# Substitutions in a minibinder against a Myxococcia glyoxalase family protein

The target is a glyoxalase/bleomycin resistance/dioxygenase family protein from Myxococcia.

Target sequence: MTTGRVATLTFTKLVVDDLDAMCDYYCAVFGLHPGTRERFDDGVGGEPIEEVALVAKPEDLFGSISLMKFESRPPPRPDEVILGFTTPDLPALLDRVRRFGGAPLGKVKDIPLHGIRVAFARDPEGHLCELVELQA

Starting minibinder: MEEEILDRLRGVVKAFRKVLREYEEGGTSVIILRMRENMVGSNIDFLTRQVNKFMAGGEDKEEAERLLEILAEYRAKYAELRAEAEEAVKRQ

Structure prediction before any mutation:
Amino acid sequence: MTTGRVATLTFTKLVVDDLDAMCDYYCAVFGLHPGTRERFDDGVGGEPIEEVALVAKPEDLFGSISLMKFESRPPPRPDEVILGFTTPDLPALLDRVRRFGGAPLGKVKDIPLHGIRVAFARDPEGHLCELVELQA
Amino acid sequence: MEEEILDRLRGVVKAFRKVLREYEEGGTSVIILRMRENMVGSNIDFLTRQVNKFMAGGEDKEEAERLLEILAEYRAKYAELRAEAEEAVKRQ
């Protein structure tokens, strides 16, 4: 029997302050489904946490992103990790960002050599997201 | 709005029913069953919050009220499925 890969990157955890509001934002803006919400008294390094997995399709067991709140301290400063999302319609996604409490940051950039448009936006707590449109 | 909400609700209920059937046949774990069960409830709560925000925006109250009725129907369906899952877990 052959061995599989050593590891696979499956999900990222985003540390947030308002778990409910941020769950609603990511689900409304990016079409993710809220999954199981759980609380652990000794979650990370003995610190209590609460978290919710966000999944792309209702049949998925694991989400590409989870939102996590440390109950005993504020979230870290943003911008250490930037979440990337691809979309077929960047203007429509930016409209959803604005509608649900986020803010586009700067201008849309065209990268004509590759047929790509790129924009940045901050979520309601200031976390940076990179939004990429692949054009035909 | 209504079509997107219905698609989400149908999807999470279908996924839960499938896992419940698999659990009853011995094909999955109680952990996975509980994850699916919780996901249905989380999605109903999320959608209810979205509809309430839409209604607070002041337009199209009739659509918002219809959507809340649909969500209430799915809450009842969820309660029935949850009771079925509880019975299945008691049997092993």
């Amino acid at each position: 029997m052959t061995t599989g890969r050593v590891a696979t990157l499956t999900f990222t955890k985003l540390v947030v302050d308002d778990l409910d509001a941020m769950c609603d934002y990511y689900c409304a803006v990016f079409g993710l489904h809220p999954g199981t919400r759980e609380r652990f008294d000794d979650g990370v390094g003995g610190e209590p946490i609460e978290e919710v997995a966000l999944v792309a399709k209702p049949e998925d067991l694991f989400g590409s992103i989870s939102l996590m709140k440390f109950e005993s301290r504020p979230p870290p400063r943003p911008d250490e990790v930037i979440l990337g999302f691809t979309t077929p319609d960047l203007p429509a996604l930016l409209d959803r960002v604005r509608r649900f409490g986020g803010a586009p940051l700067g201008k849309v950039k065209d990268i004509p050599l590759h047929g790509i448009r790129v924009a940045f936006a901050r979520d309601p707590e200031g976390h940076l997201c990179e939004l990429v449109e692949l054009q035909a | 709005m209504e079509e997107e909400i219905l698609d989400r609700l149908r999807g999470v209920v279908k996924a839960f029913r499938k896992v419940l059937r698999e659990y009853e046949e011995g094909g999955t774990s109680v952990i996975i069953l509980r994850m699916r069960e919780n996901m249905v409830g989380s999605n109903i709560d999320f959608l209810t919050r979205q509809v309430n925000k839409f209604m607070a925006g002041g337009e199209d109250k009739e659509e918002a009220e219809r959507l809340l009725e649909i969500l209430a129907e799915y809450r009842a369906k969820y309660a029935e499925l949850r009771a079925e899952a509880e019975e299945a877990v008691k049997r092993q």

Every structure and binding effect described here is computed rather than measured.

## Round 1: K53E

K53E, in the binder's second helix, is predicted to be damaging. K53 forms a salt bridge with target D24, whereas the variant has no reliable modelled placement. Glutamate probably replaces that attraction with repulsion. The starting sequence remains the working design.

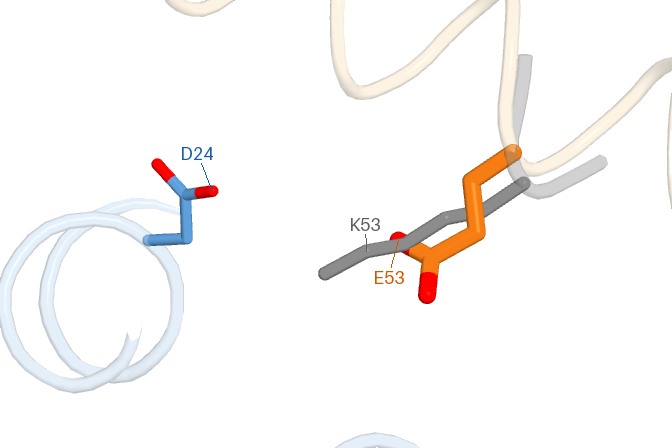
K53E beside target D24, with the old side chain gray, the new one orange and the target residue blue. The close-ups each come from a single predicted structure, whose polar contacts are dashed; the text goes by what most predictions agree on, which may be fewer bonds.

## Round 2: E37K and Y74W

With E37K in the second helix and Y74W in the third, predicted affinity increases. Neither position touches the target steadily before or after, and binder N43 and F46 lose contacts with target P34. The contacts do not explain the gain, and neither substitution can be credited alone. Both enter the working design.

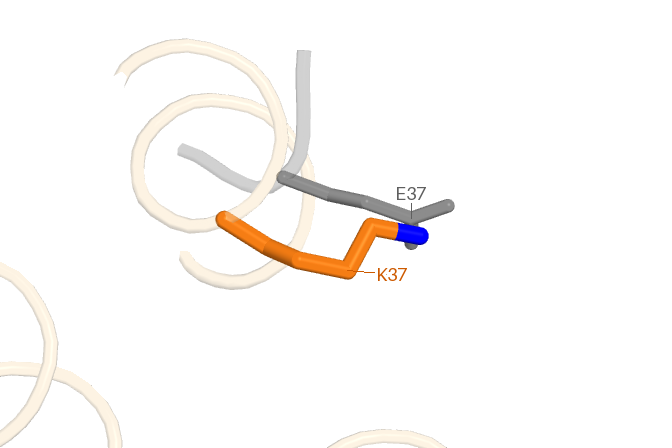
E37K, with no target residue near enough to draw.

## Round 3: R8I

Predicted affinity decreases sharply with R8I, in the first helix. R8 hydrogen-bonds to the backbone of target C27 and L32 and rests against target H33. An isoleucine side chain cannot donate those bonds, which may be why this variant finds no dependable binding mode. R8 stays.

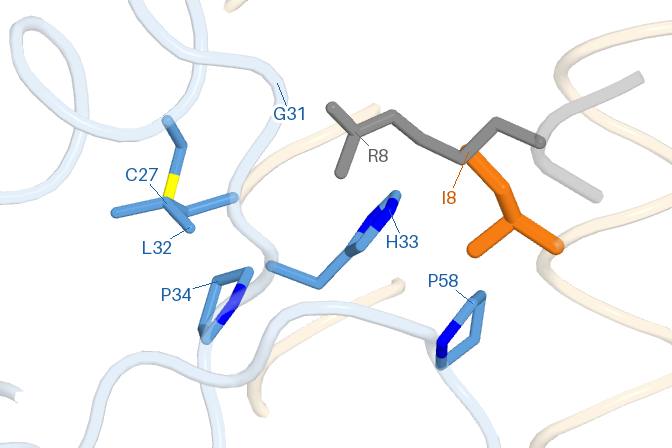
R8I with target C27, G31, L32, H33, P34 and P58.

## Round 4: G11W

G11W, also in the first helix, decreases predicted affinity. Glycine only grazes target P58, while tryptophan lies against target P58 and E59 and hydrogen-bonds to the latter. Binder N43 and F46 regain their contacts with target P34, but binder R8 loses its bond to target C27. The bulky ring may shift the binder unfavorably despite the added contact, and glycine is kept.

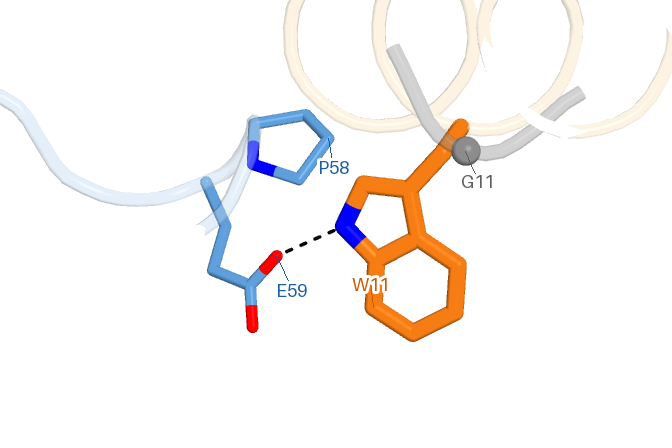
G11W near target P58 and E59.

## Round 5: R8H and F46M

Together, R8H and the second-helix substitution F46M are predicted to be damaging. Histidine still touches target H33 but lacks arginine's backbone bonds. Methionine retains phenylalanine's contacts with target D24 and C27, exchanging target A28 for P34. Among other changes, binder K53 loses its salt bridge with target D24. The cost cannot be divided between the substitutions, and neither is kept.

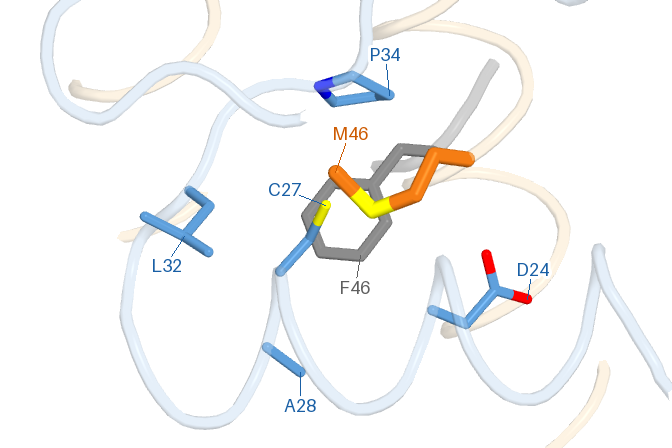
F46M among target D24, C27, A28, L32 and P34.

## Round 6: R8S

R8S brings a large decrease in predicted affinity, and the bound arrangement becomes uncertain. Serine can hydrogen-bond, but is probably too short to reach the backbone of target C27 and L32, and it offers little nonpolar surface in exchange. The working design is unchanged.

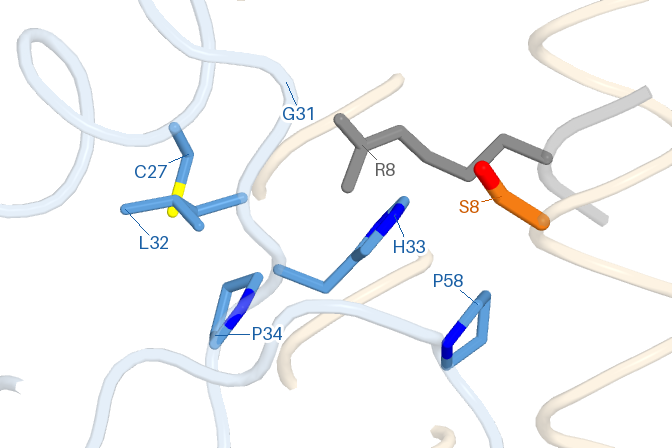
R8S with target C27, L32, H33 and their neighbors.

## Round 7: M39Q

M39Q, in the second helix, is predicted to be advantageous. Methionine lies against target V55 and P58. Glutamine gives up the former but still touches the proline and adds a hydrogen bond to its backbone. An amide of similar reach seems to suit this loop, where it can donate to a backbone carbonyl. M39Q is carried forward.

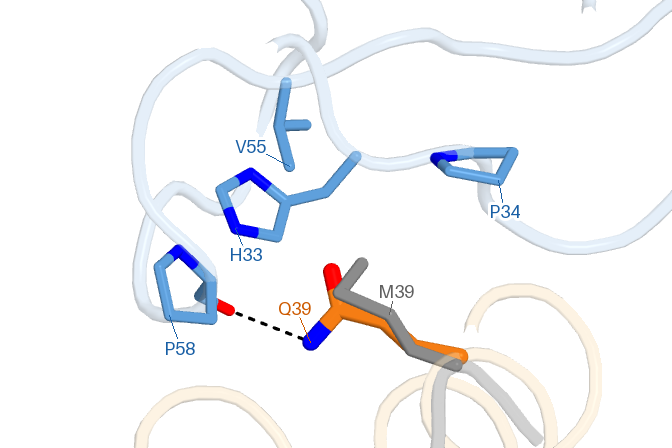
M39Q among target H33, P34, V55 and P58.

## Round 8: F46I

With F46I, predicted affinity decreases steeply. Phenylalanine covers D24, C27 and A28 on a target helix, while isoleucine meets target P34 and R37 instead. Binder S42 also loses its bond to target G35. The shorter, branched side chain apparently cannot fill the ring's place, and the interface rearranges. F46 is retained.

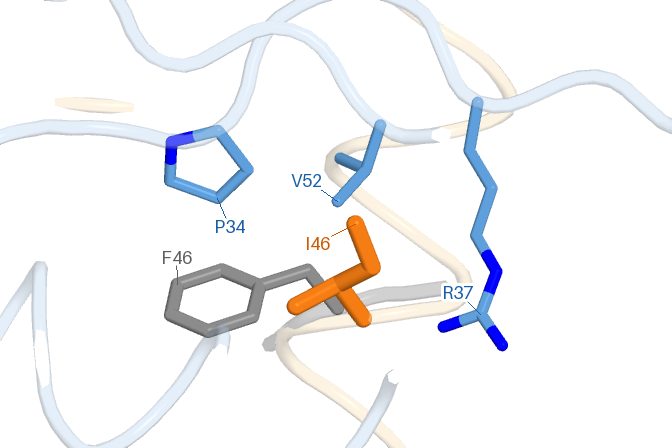
F46I near target P34, R37 and V52, with the old binder laid onto the new pose.

## Round 9: Q50W

Q50W, in the second helix, is predicted to be tolerated, with about the same affinity. Glutamine only brushes target D24, A28 and F100. Tryptophan settles against the latter two, and binder M1 gains contact with target R99 and F100. The extra packing brings no evident benefit, so the working design keeps Q50.

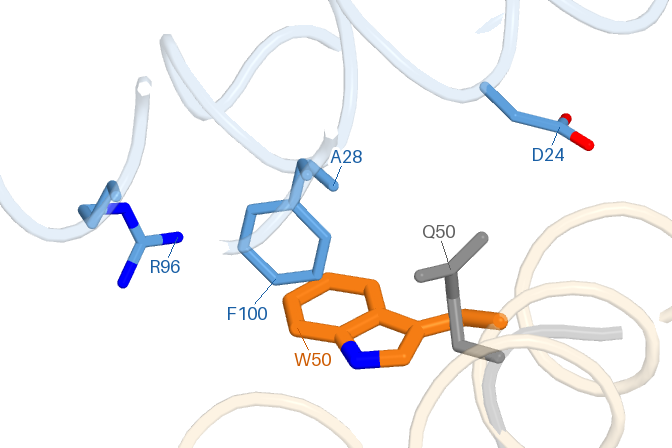
Q50W with target D24, A28, R96 and F100.

## Round 10: S42L

The second-helix substitution S42L is predicted to be severely damaging. Serine sits against target P34 and hydrogen-bonds to the backbone of target G35. Leucine removes the hydroxyl and probably crowds this close approach to the strand. No convincing complex emerges, and serine stays.

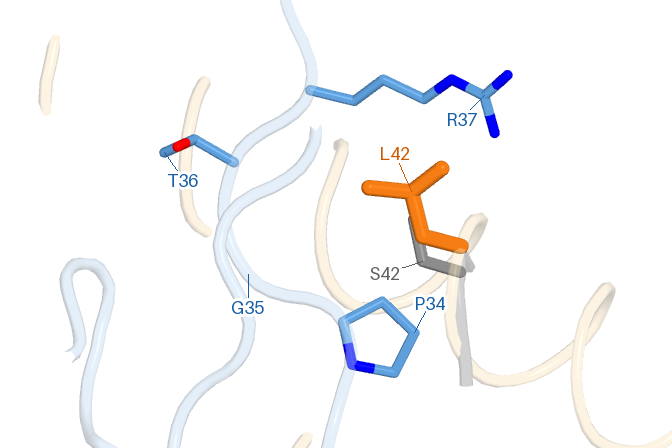
S42L beside target P34, G35, T36 and R37.

## Round 11: Q50D

Q50D greatly decreases predicted affinity, and the variant cannot be placed with confidence. Where neutral glutamine lightly touches target D24, aspartate would bring a like charge, so repulsion is a plausible cause. The substitution is dropped.

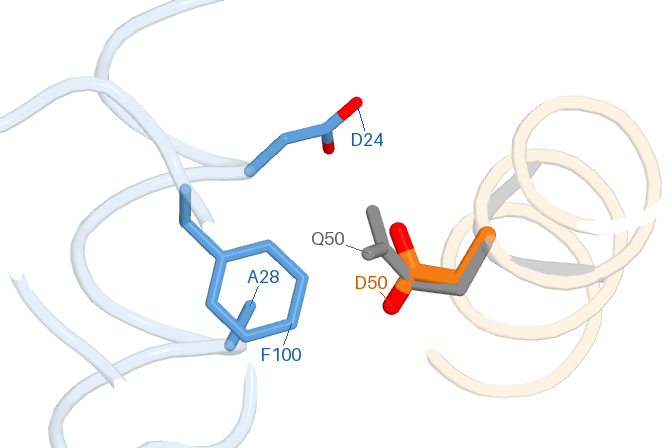
Q50D near target D24, A28 and F100, with the variant laid onto the earlier design's pose.

## Round 12: R8Q and F46K

Combining R8Q with F46K is predicted to be highly damaging and leaves the binding mode unresolved. Glutamine has less reach than arginine toward the backbone of target C27 and L32, while lysine puts a flexible, charged chain where a ring covered the target helix. Either or both could be responsible, and neither is adopted.

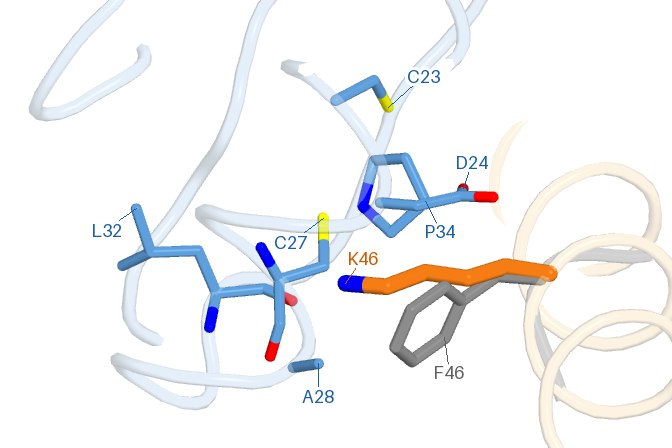
F46K near target D24, C27, A28 and P34, with the variant laid onto the earlier design's pose.

## Round 13: R8I

R8I, now made in a working design that carries Q39, increases predicted affinity. Arginine's contacts with target C27, L32 and H33 give way to nonpolar packing of isoleucine against target P58, and binder N38 gains a hydrogen bond to target E38.

The same substitution is predicted to be very damaging in round 3, and the two backgrounds differ only by M39Q. Perhaps glutamine's hold on the target loop makes the arginine's bonds dispensable. R8I joins the working design.

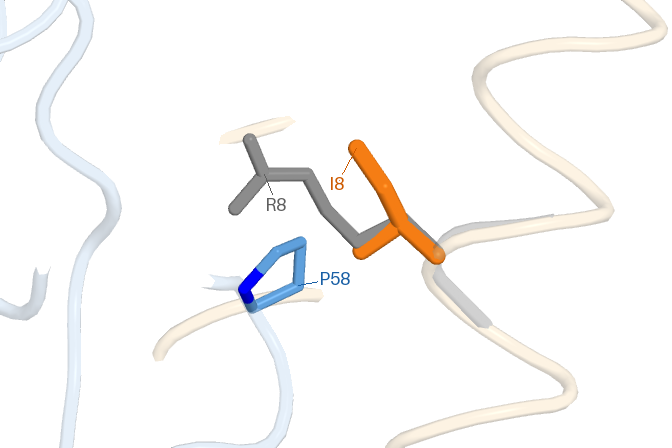
R8I beside target P58, with the old binder laid onto the new pose.

## Round 14: S42N

Predicted affinity decreases with S42N. Asparagine preserves the bond to the backbone of target G35 and adds contact with target R37, while binder N38 and Q39 gain contacts along the same strand. Taken with S42L, this suggests that small size matters here alongside hydrogen bonding. S42 remains.

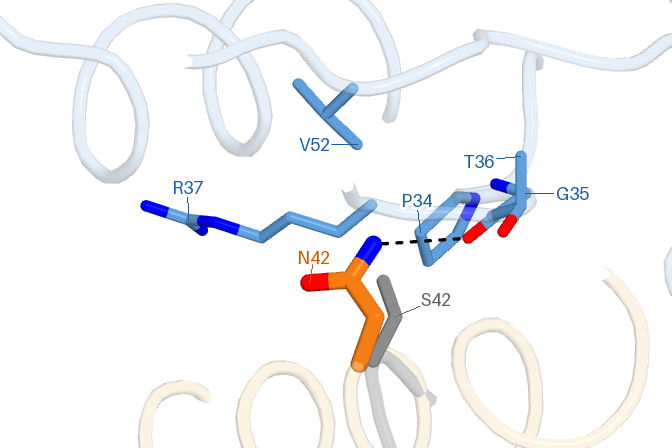
S42N among target P34, G35, T36, R37 and V52.

## Round 15: Q50M

Q50M is predicted to be strongly damaging. In the current working design, Q50 hydrogen-bonds to target D24. Methionine touches target D24 and F100 without that bond, and binder I32 loses contact with target L61. These losses may explain the contrast with Q50W, which was made before Q50 had such a bond. Glutamine is kept.

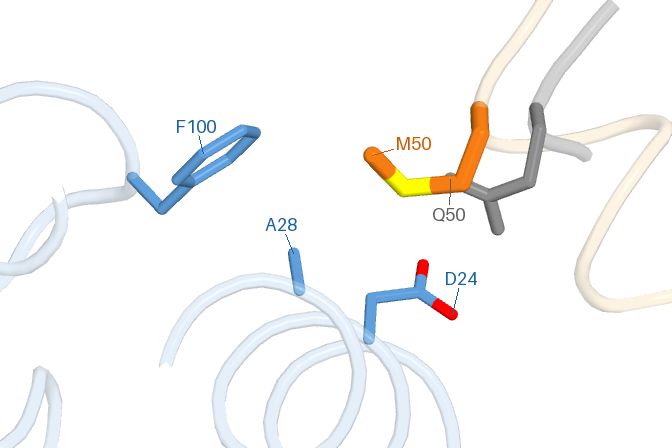
Q50M with target D24, A28 and F100.

## Round 16: Q39E

A large decrease in predicted affinity follows Q39E. Glutamine now rests against target G35 and hydrogen-bonds to the backbone of target P58 and D60. Glutamate has nearly the same shape, but cannot donate those bonds and is probably repelled by target E59 and D60. The variant has no trustworthy modelled fit, and Q39 stays.

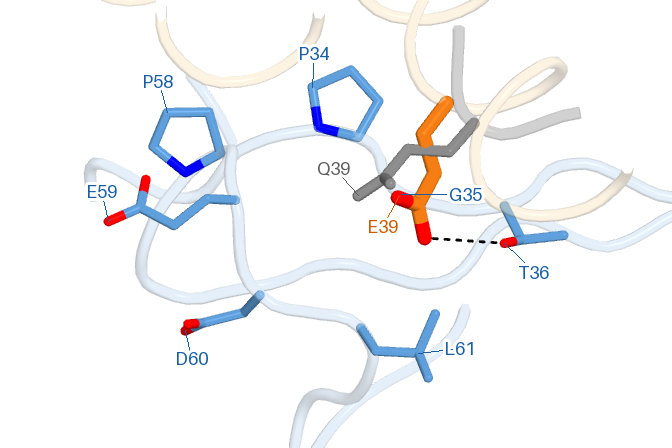
Q39E with target G35, P58, E59, D60 and their neighbors.

## The final design

The best design comes from round 13 and carries R8I, E37K, M39Q and Y74W. Its predicted affinity is far higher than that of the starting design, and its interface is modelled with confidence.

Final sequence: MEEEILDILRGVVKAFRKVLREYEEGGTSVIILRMRKNQVGSNIDFLTRQVNKFMAGGEDKEEAERLLEILAEWRAKYAELRAEAEEAVKRQ

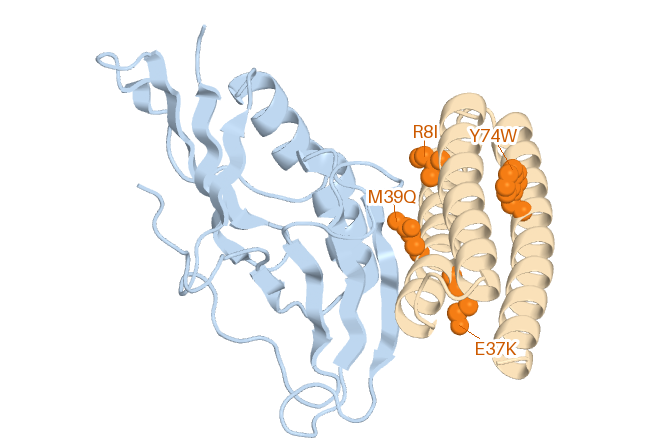
The whole final complex, with the target pale blue, the binder pale orange and side chains that differ from the start as orange spheres.

## What this target wants from a binder

The predictions favor an interface carried mainly by the binder's second helix. They prefer a neutral amide at binder position 39 to bond with the backbone of the target's P58–D60 loop, a small hydroxyl at 42 for target G35, and an aromatic ring at 46 against target D24, C27 and P34. Target D24 is also met by polar Q50 and positive R49 and K53 from the binder. Binder I32, R34, M35, R36, N38 and N43 add further contacts, although these, like R49, are untested by substitution.

Binder position 8 depends on context: the predictions favor arginine alongside M39, but isoleucine alongside Q39. E37K and Y74W are favored as a pair, without steady target contact.

The predictions disfavor acidic side chains at binder positions 39, 50 and 53, all near target carboxylates. They also disfavor larger residues at 42, isoleucine at 46, methionine at 50 and tryptophan at 11. Added contact alone does not reliably raise predicted affinity for this target.